Mutating a minibinder against a DUF1801 domain-containing protein

The target, a DUF1801 domain-containing protein from the Terrabacteria group: MTKTILSSKSKSTQNTTSVKEFIASLDKQTLKDSKVLVEMMQGISGSKPKLWNVGTIGFDSYHYKYDSGREGDSFIIGFYPRKGKITVYMMDGTARYSELLAKLGRHTTTGYCVYIKHLGDVELPILEQIMQRSYENIKSQDGHINQILWKAEK

The starting binder: MNLLEKVKKIRNDPEKREKFLKAIRAYMESQGISEDDQKLVEDFVVNGGLEKYGYFDAVLIMAVLFAYADNFPEEFKELTGGDDDDQ

Modelled complex:
Amino acid sequence: MTKTILSSKSKSTQNTTSVKEFIASLDKQTLKDSKVLVEMMQGISGSKPKLWNVGTIGFDSYHYKYDSGREGDSFIIGFYPRKGKITVYMMDGTARYSELLAKLGRHTTTGYCVYIKHLGDVELPILEQIMQRSYENIKSQDGHINQILWKAEK
Amino acid sequence: MNLLEKVKKIRNDPEKREKFLKAIRAYMESQGISEDDQKLVEDFVVNGGLEKYGYFDAVLIMAVLFAYADNFPEEFKELTGGDDDDQ
Repeated sequence: MTKTILSSKSKSTQNTTSVKEFIASLDKQTLKDSKVLVEMMQGISGSKPKLWNVGTIGFDSYHYKYDSGREGDSFIIGFYPRKGKITVYMMDGTARYSELLAKLGRHTTTGYCVYIKHLGDVELPILEQIMQRSYENIKSQDGHINQILWKAEK
Repeated sequence: MNLLEKVKKIRNDPEKREKFLKAIRAYMESQGISEDDQKLVEDFVVNGGLEKYGYFDAVLIMAVLFAYADNFPEEFKELTGGDDDDQ
């Protein structure tokens, strides 16, 4: 009978063992790229990788509270590896990094995500610089990065 | 078609939207996602507008949607009409 520990997840659960198992389950290219990103982001944050809800590999943690009273914990930098694609999360948004993103190489963005098919398409030193700045910005904690309120009415 | 466009297509079809809401609720429950976070994701499915959320909430919503689509690819493809790969 296969013993599975995966069912013990929670919204804030962080588990280094789960990260190793999750990465090992990926296709060869995504596994290789994920190891590079883990090294990069662990070096930036000084924190071990943890599996945050639903398969995001995140580094460090931040407690946030919105003016509405909604609060929680989140990773500061992280990525979601998927078959044939990697999503890198920009917790302070992609717009402030537009000049560096223009130098990154092949990618697409939404407001909070950078999408990369594989790391061979991008300039790793540029990616590292973007993630370092994003980490420092969130970590500096002026308390105002996440002031855009969730609007519940209507 | 990217993830957000696919979700918008589902949102605009009431029968598929109801199916999607039931499926993603079950998924979120199975993953231990809190009721407050589930309400956030459900609100986005129904109402859209990712820019109205704070940074951490928007990332949560995106992470859940990516994980659902990856874990239930055939179900998600059927909700979007099953034919779109135009990018």

All structures and binding effects here are computed predictions, untested by experiment.

What's the verdict on D43H+A63M? The binder's D43 rests on target W150, while A63, in helix 4, only grazes target V54, T56 and Y89. Favorable: predicted binding improves, and this mutant becomes the working design. H43 stays on W150, and M63 now packs against V54, T56, F75 and Y89. Methionine probably fills space that alanine left empty, though the paired mutations share the credit.

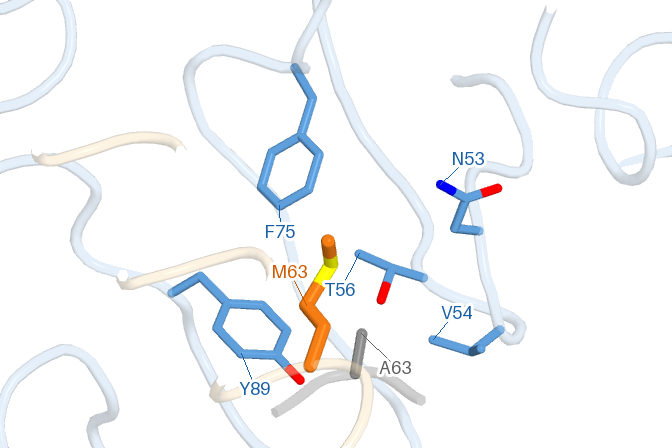
A63M beside target N53, V54, T56, F75 and Y89, with the old side chain gray, the new one orange and target residues blue. These views use one predicted model apiece and draw its polar contacts as dashes; the text goes by what most predictions agree on, which may be fewer bonds.

Does Q31D+D57Y+F66D make the binder stickier? Q31 touches target V54, D57 contacts target Y66 and forms a salt bridge with R70, and F66 lies against target Y80 and Y115. Yes, stickier in the model, so all three carry forward. The pose shifts. D31 adds hydrogen bonds to target K9, N53 and V54, and Y57 packs on Y64 and Y66 and hydrogen-bonds to R70. D66 gains a salt bridge to R82 and hydrogen bonds to T87, Y89 and Y115, suggesting that this aromatic-looking site welcomes a carboxylate.

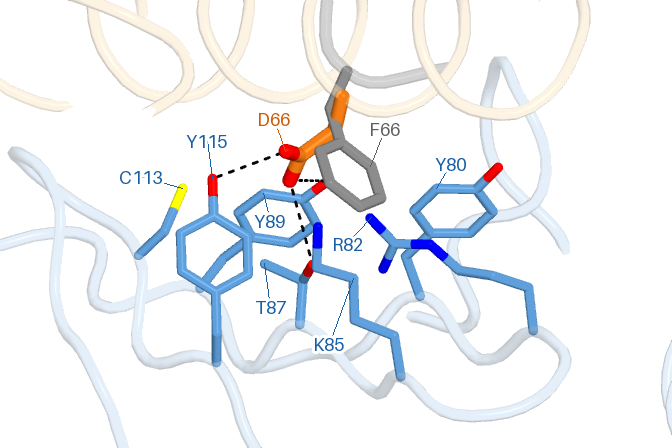
F66D among target Y80, R82, K85, T87, Y89, C113 and Y115.

Would you rate D37V+E51R+D66N as positive, negative or null for affinity? D37 has no consistent target contact, E51 brushes target Y112, and D66 holds the polar network around target R82. Strongly negative, by prediction. No reliable pose emerges. Asparagine lacks the charge for a salt bridge with R82, a plausible cause, but either other mutation could contribute.

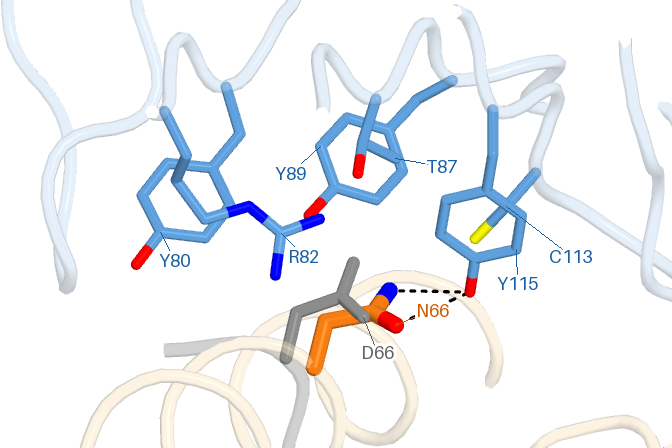
D66N with target Y80, R82, T87, Y89, C113 and Y115.

What does M62I+A67S do to the interaction? In helix 4, M62 packs on target C113, and A67 on target V54 and Y80. It loosens the modeled interaction. I62 still reaches C113, but S67 loses Y80, and the binder's Y27 and D31 no longer pack on V54. A branched residue at 62 or a polar one at 67 may seat the helix less well.

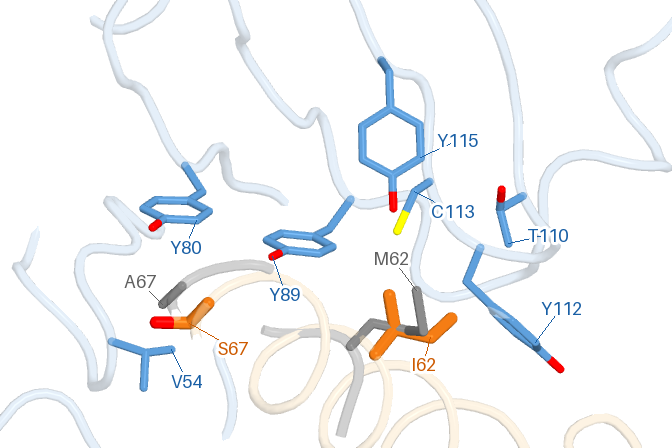
M62I+A67S near target V54, Y80, Y89, T110, Y112, C113 and Y115.

Is Y57K+A58L likely to harm binding? Y57 contacts target Y64, Y66 and R70, and A58 sits against target Y112. Yes, it is predicted to be very harmful, and the binder finds no dependable placement. Lysine may be repelled by R70, and leucine may crowd Y112; this mutant cannot separate the two.

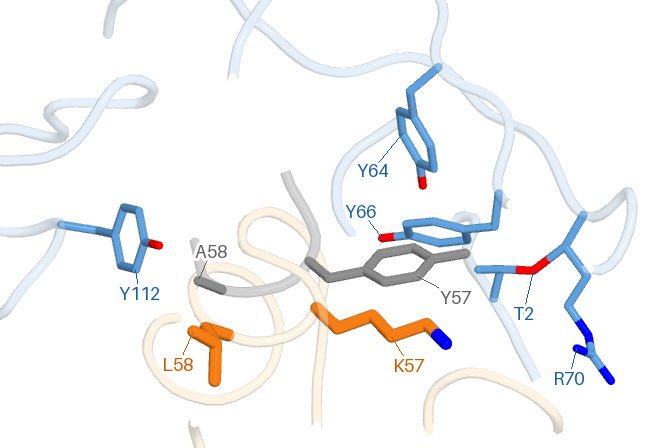
Y57K+A58L with target T2, Y64, Y66, R70 and Y112.

What's the verdict on D31Q+F72Y? D31, in helix 2, hydrogen-bonds to target K9, N53 and V54, while loop residue F72 has no lasting target contact. Neutral: predicted binding is about unchanged, and the working design stays. Q31 keeps only its packing on V54, and Y72 gains nothing. The hydrogen bonds at 31 therefore seem dispensable.

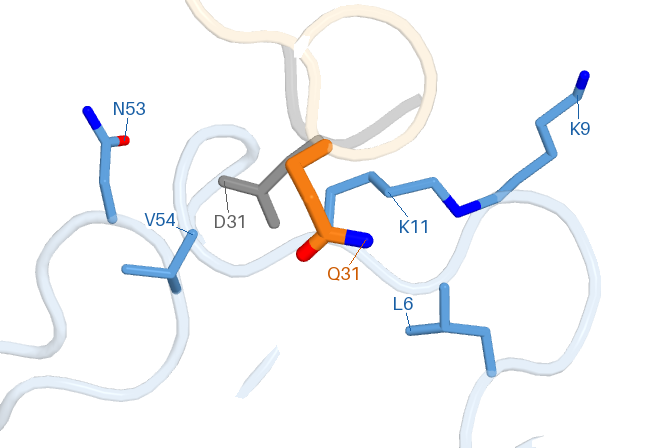
D31Q beside target L6, K9, K11, N53 and V54.

Does A58D make the binder stickier? A58 points its methyl group at target Y112. No, it is modeled as about equally sticky, and is not kept. D58 packs on Y112 and hydrogen-bonds to it, perhaps just repaying the cost of stripping water from a charged group.

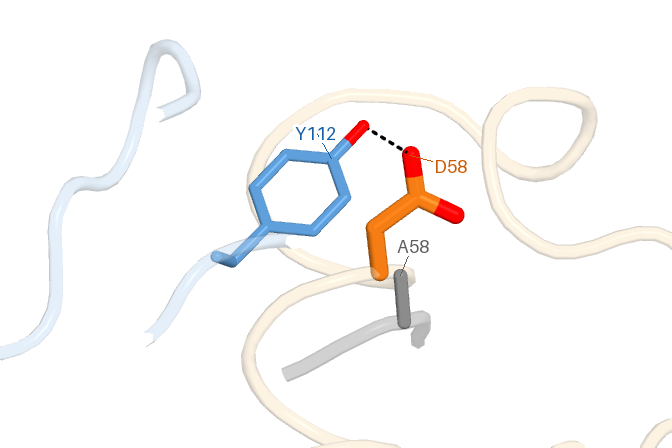
A58D next to target Y112.

Is G32Q positive, negative or null for affinity? G32 lies in the loop after helix 2 and barely reaches target K9. Strongly negative, most likely: the prediction yields no trustworthy pose. So slight a contact does not explain this. Glycine may allow a backbone turn that glutamine cannot easily adopt.

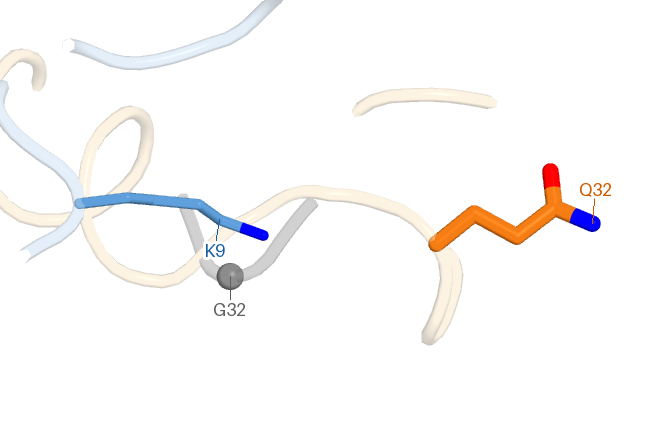
G32Q near target K9, with the mutant overlaid on the working design's pose.

What does L3F+D36E+L40M do to the interaction? L3, in helix 1, grazes target Y115; in helix 3, D36 touches target R70 and L40 has no steady partner. It loosens the predicted interaction. F3 only skims T110 and Y115, while E36 gains a salt bridge to R70 and M40 packs on W150. However, binder D66 loses its Y80 packing and Y89 hydrogen bond, which may outweigh those peripheral gains.

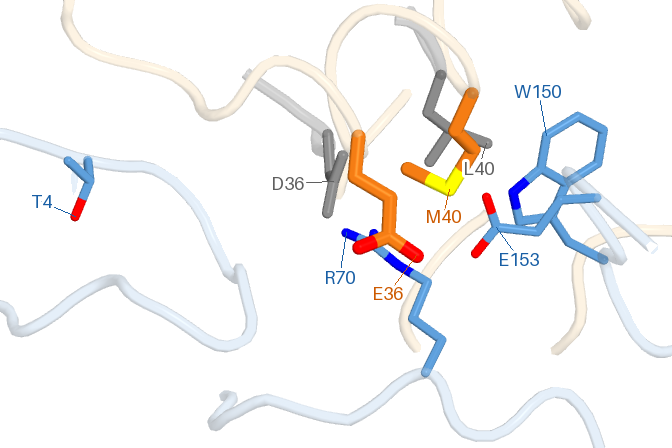
D36E+L40M with target T4, R70, W150 and E153.

Is A58I likely to harm binding? A58, early in helix 4, rests on target Y112. Yes, the expected harm is large. I58 still touches Y112, but binder V59 loses that contact and D66 loses Y80. Since aspartate was tolerated, the trouble is probably isoleucine's branched bulk displacing the helix, which might also apply to the earlier leucine.

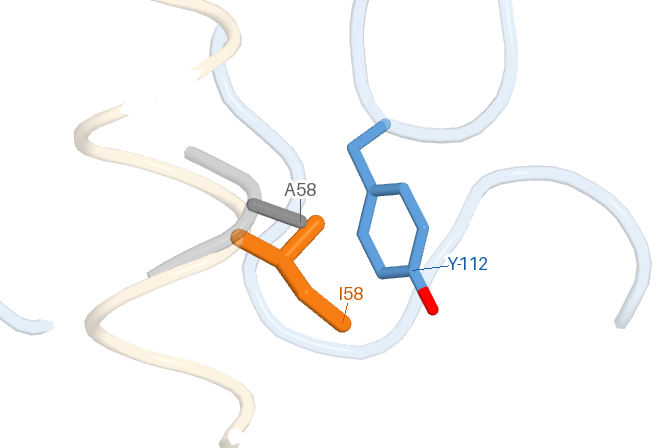
A58I against target Y112.

What's the verdict on M63W? M63 nestles among target N53, V54, F75 and Y89. Unfavorable, with much weaker predicted binding. W63 reaches L6 and hydrogen-bonds to T56 but gives up V54 and F75, and binder Y27 and D31 lose contacts around V54. The rigid ring seems too large for a space that flexible methionine fits.

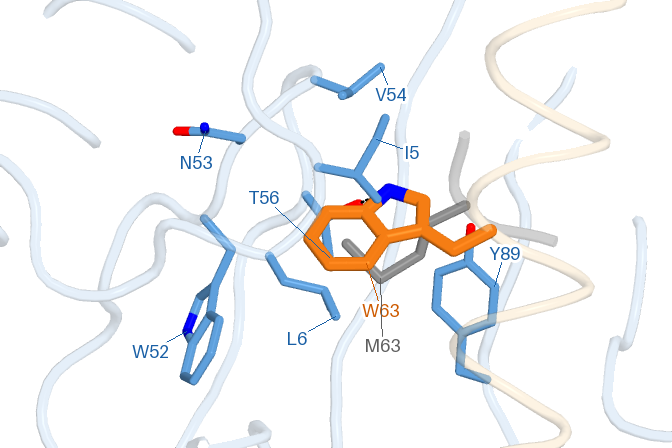
M63W among target I5, L6, W52, N53, V54, T56 and Y89.

Does M63E+A67F make the binder stickier? M63 fills the space by target V54, F75 and Y89, and A67, a helical turn away, touches V54 and Y80. No, far less sticky in the model. The pose shifts: E63 hydrogen-bonds to N53 and T56, F67 packs on N53 and Y80, and both lose V54. A charge in a largely nonpolar pocket, extra bulk at 67, or both could be responsible.

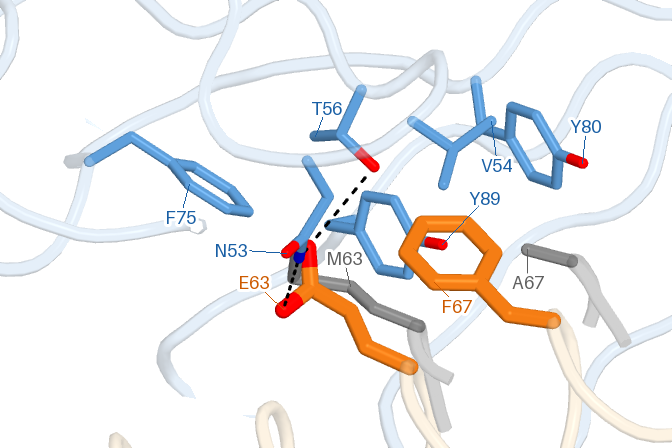
M63E+A67F with target N53, V54, T56, F75, Y80 and Y89.

How would you rate Y57W for affinity? Y57 packs on target Y64 and Y66 and hydrogen-bonds to R70. Null, most likely, so the working design stands. W57 spreads over Y64, Y66, R70 and W150 but loses the hydrogen bond. More aromatic surface apparently brings no net predicted gain here.

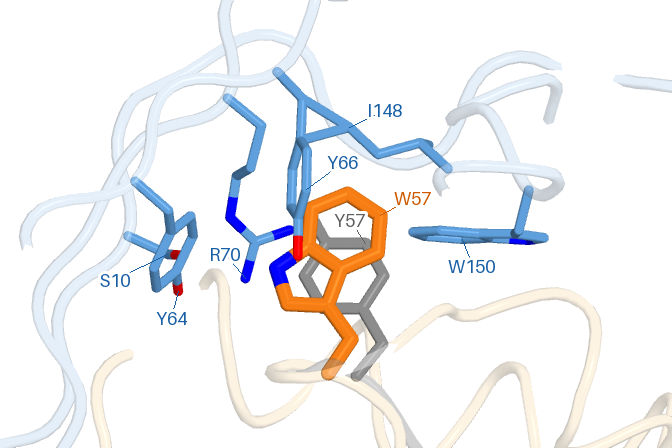
Y57W near target S10, Y64, Y66, R70, I148 and W150.

What does E51R+D66Y do to the interaction? Loop residue E51 skims target Y112, and D66 bonds with target R82, T87, Y89 and Y115. It greatly loosens the predicted interaction, leaving no convincing pose. Tyrosine is bulky and cannot supply the salt bridge. Yet both mutants that replace D66 also carry E51R, so the arginine remains a suspect.

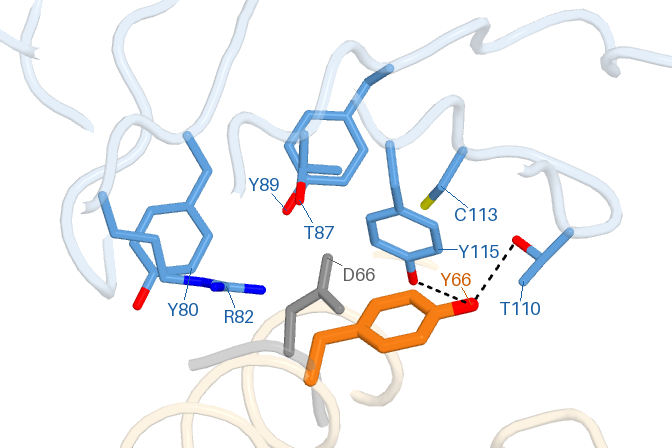
D66Y among target Y80, R82, T87, Y89, T110, C113 and Y115.

Is Y57D likely to harm binding? Y57 lays its ring on target Y64 and Y66 and hydrogen-bonds to R70. No, it is predicted to help, and this mutant becomes the working design. The restored D57 loses Y64 but regains its backbone hydrogen bond to Y66 and its salt bridge to R70. Charge pairing seems worth more here than aromatic packing, and the earlier triple mutant probably improved despite D57Y.

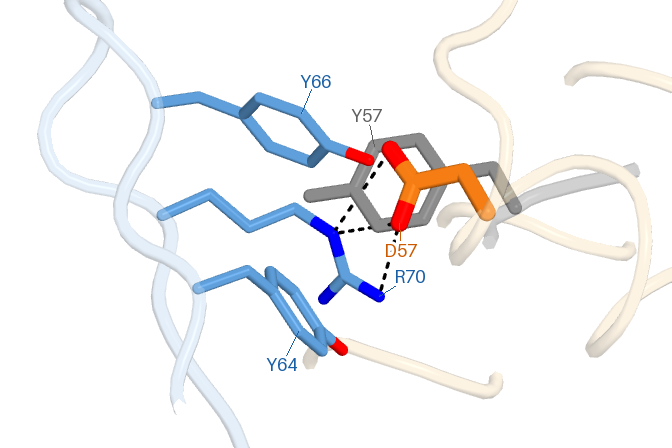
Y57D beside target Y64, Y66 and R70.

What's the verdict on L4A+E29M+Y55T? L4 touches target T110, and E29 has no stable target contact. Y55, in helix 4, packs on target M91, D92, Y112, I138, I145 and L149 and hydrogen-bonds to R96. Unfavorable, with weaker predicted binding. A4 loses T110, M29 gains nothing, and T55 manages only M91 packing and a hydrogen bond to N146. Losing tyrosine's broad coverage is the likeliest cause, and new binder contacts with target W150 do not compensate.

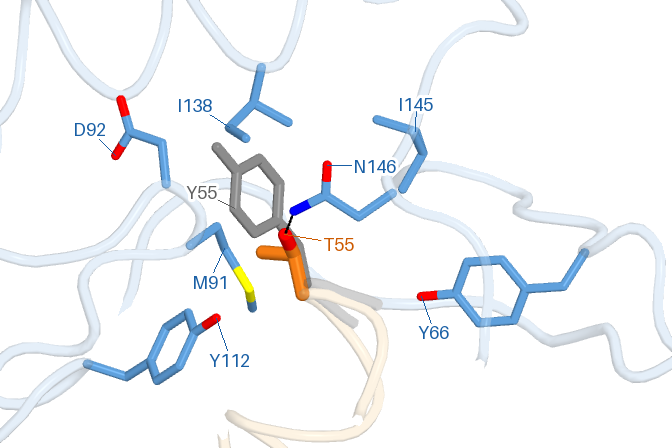
Y55T with target Y66, M91, D92, Y112, I138, I145 and N146.

The best design carries Q31D+D43H+A63M+F66D and is predicted to bind far better than the start: MNLLEKVKKIRNDPEKREKFLKAIRAYMESDGISEDDQKLVEHFVVNGGLEKYGYFDAVLIMMVLDAYADNFPEEFKELTGGDDDDQ

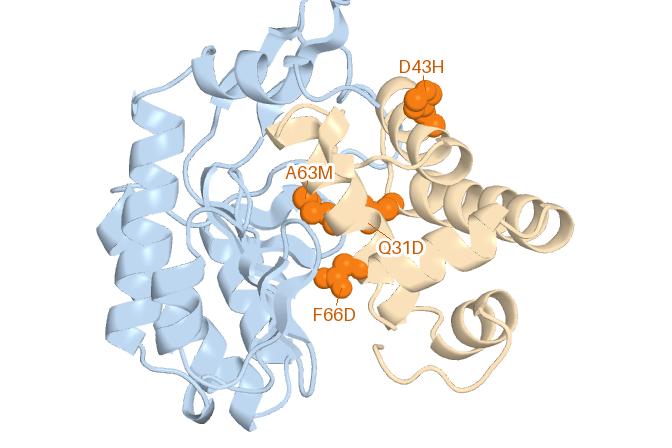
The final complex, with the target pale blue, the binder pale orange and side chains that differ from the start as orange spheres.

The predictions favor an interface carried by binder helix 4. At one end, aromatic Y55 and F56 cover the target surface around M91 and I138, followed by V59 against Y89, M91 and Y112, although positions 56 and 59 were never varied. Flexible, nonpolar methionine at 63 suits the pocket by target V54, F75 and Y89, with M62 on target C113. Acidic side chains meet the target's arginines: binder D57 pairs with R70, and binder D66 and the unvaried D70 with R82, while D66 also hydrogen-bonds to T87, Y89 and Y115.

The predictions also favor small residues at binder positions 58 and 67 and glycine at 32, whereas 31 appears more forgiving. They argue against branched bulk at 58, tryptophan at 63, and trading D57 for an aromatic ring. With less certainty, because other mutations came along, they discourage charging 63, shrinking Y55, or replacing D66 or E51.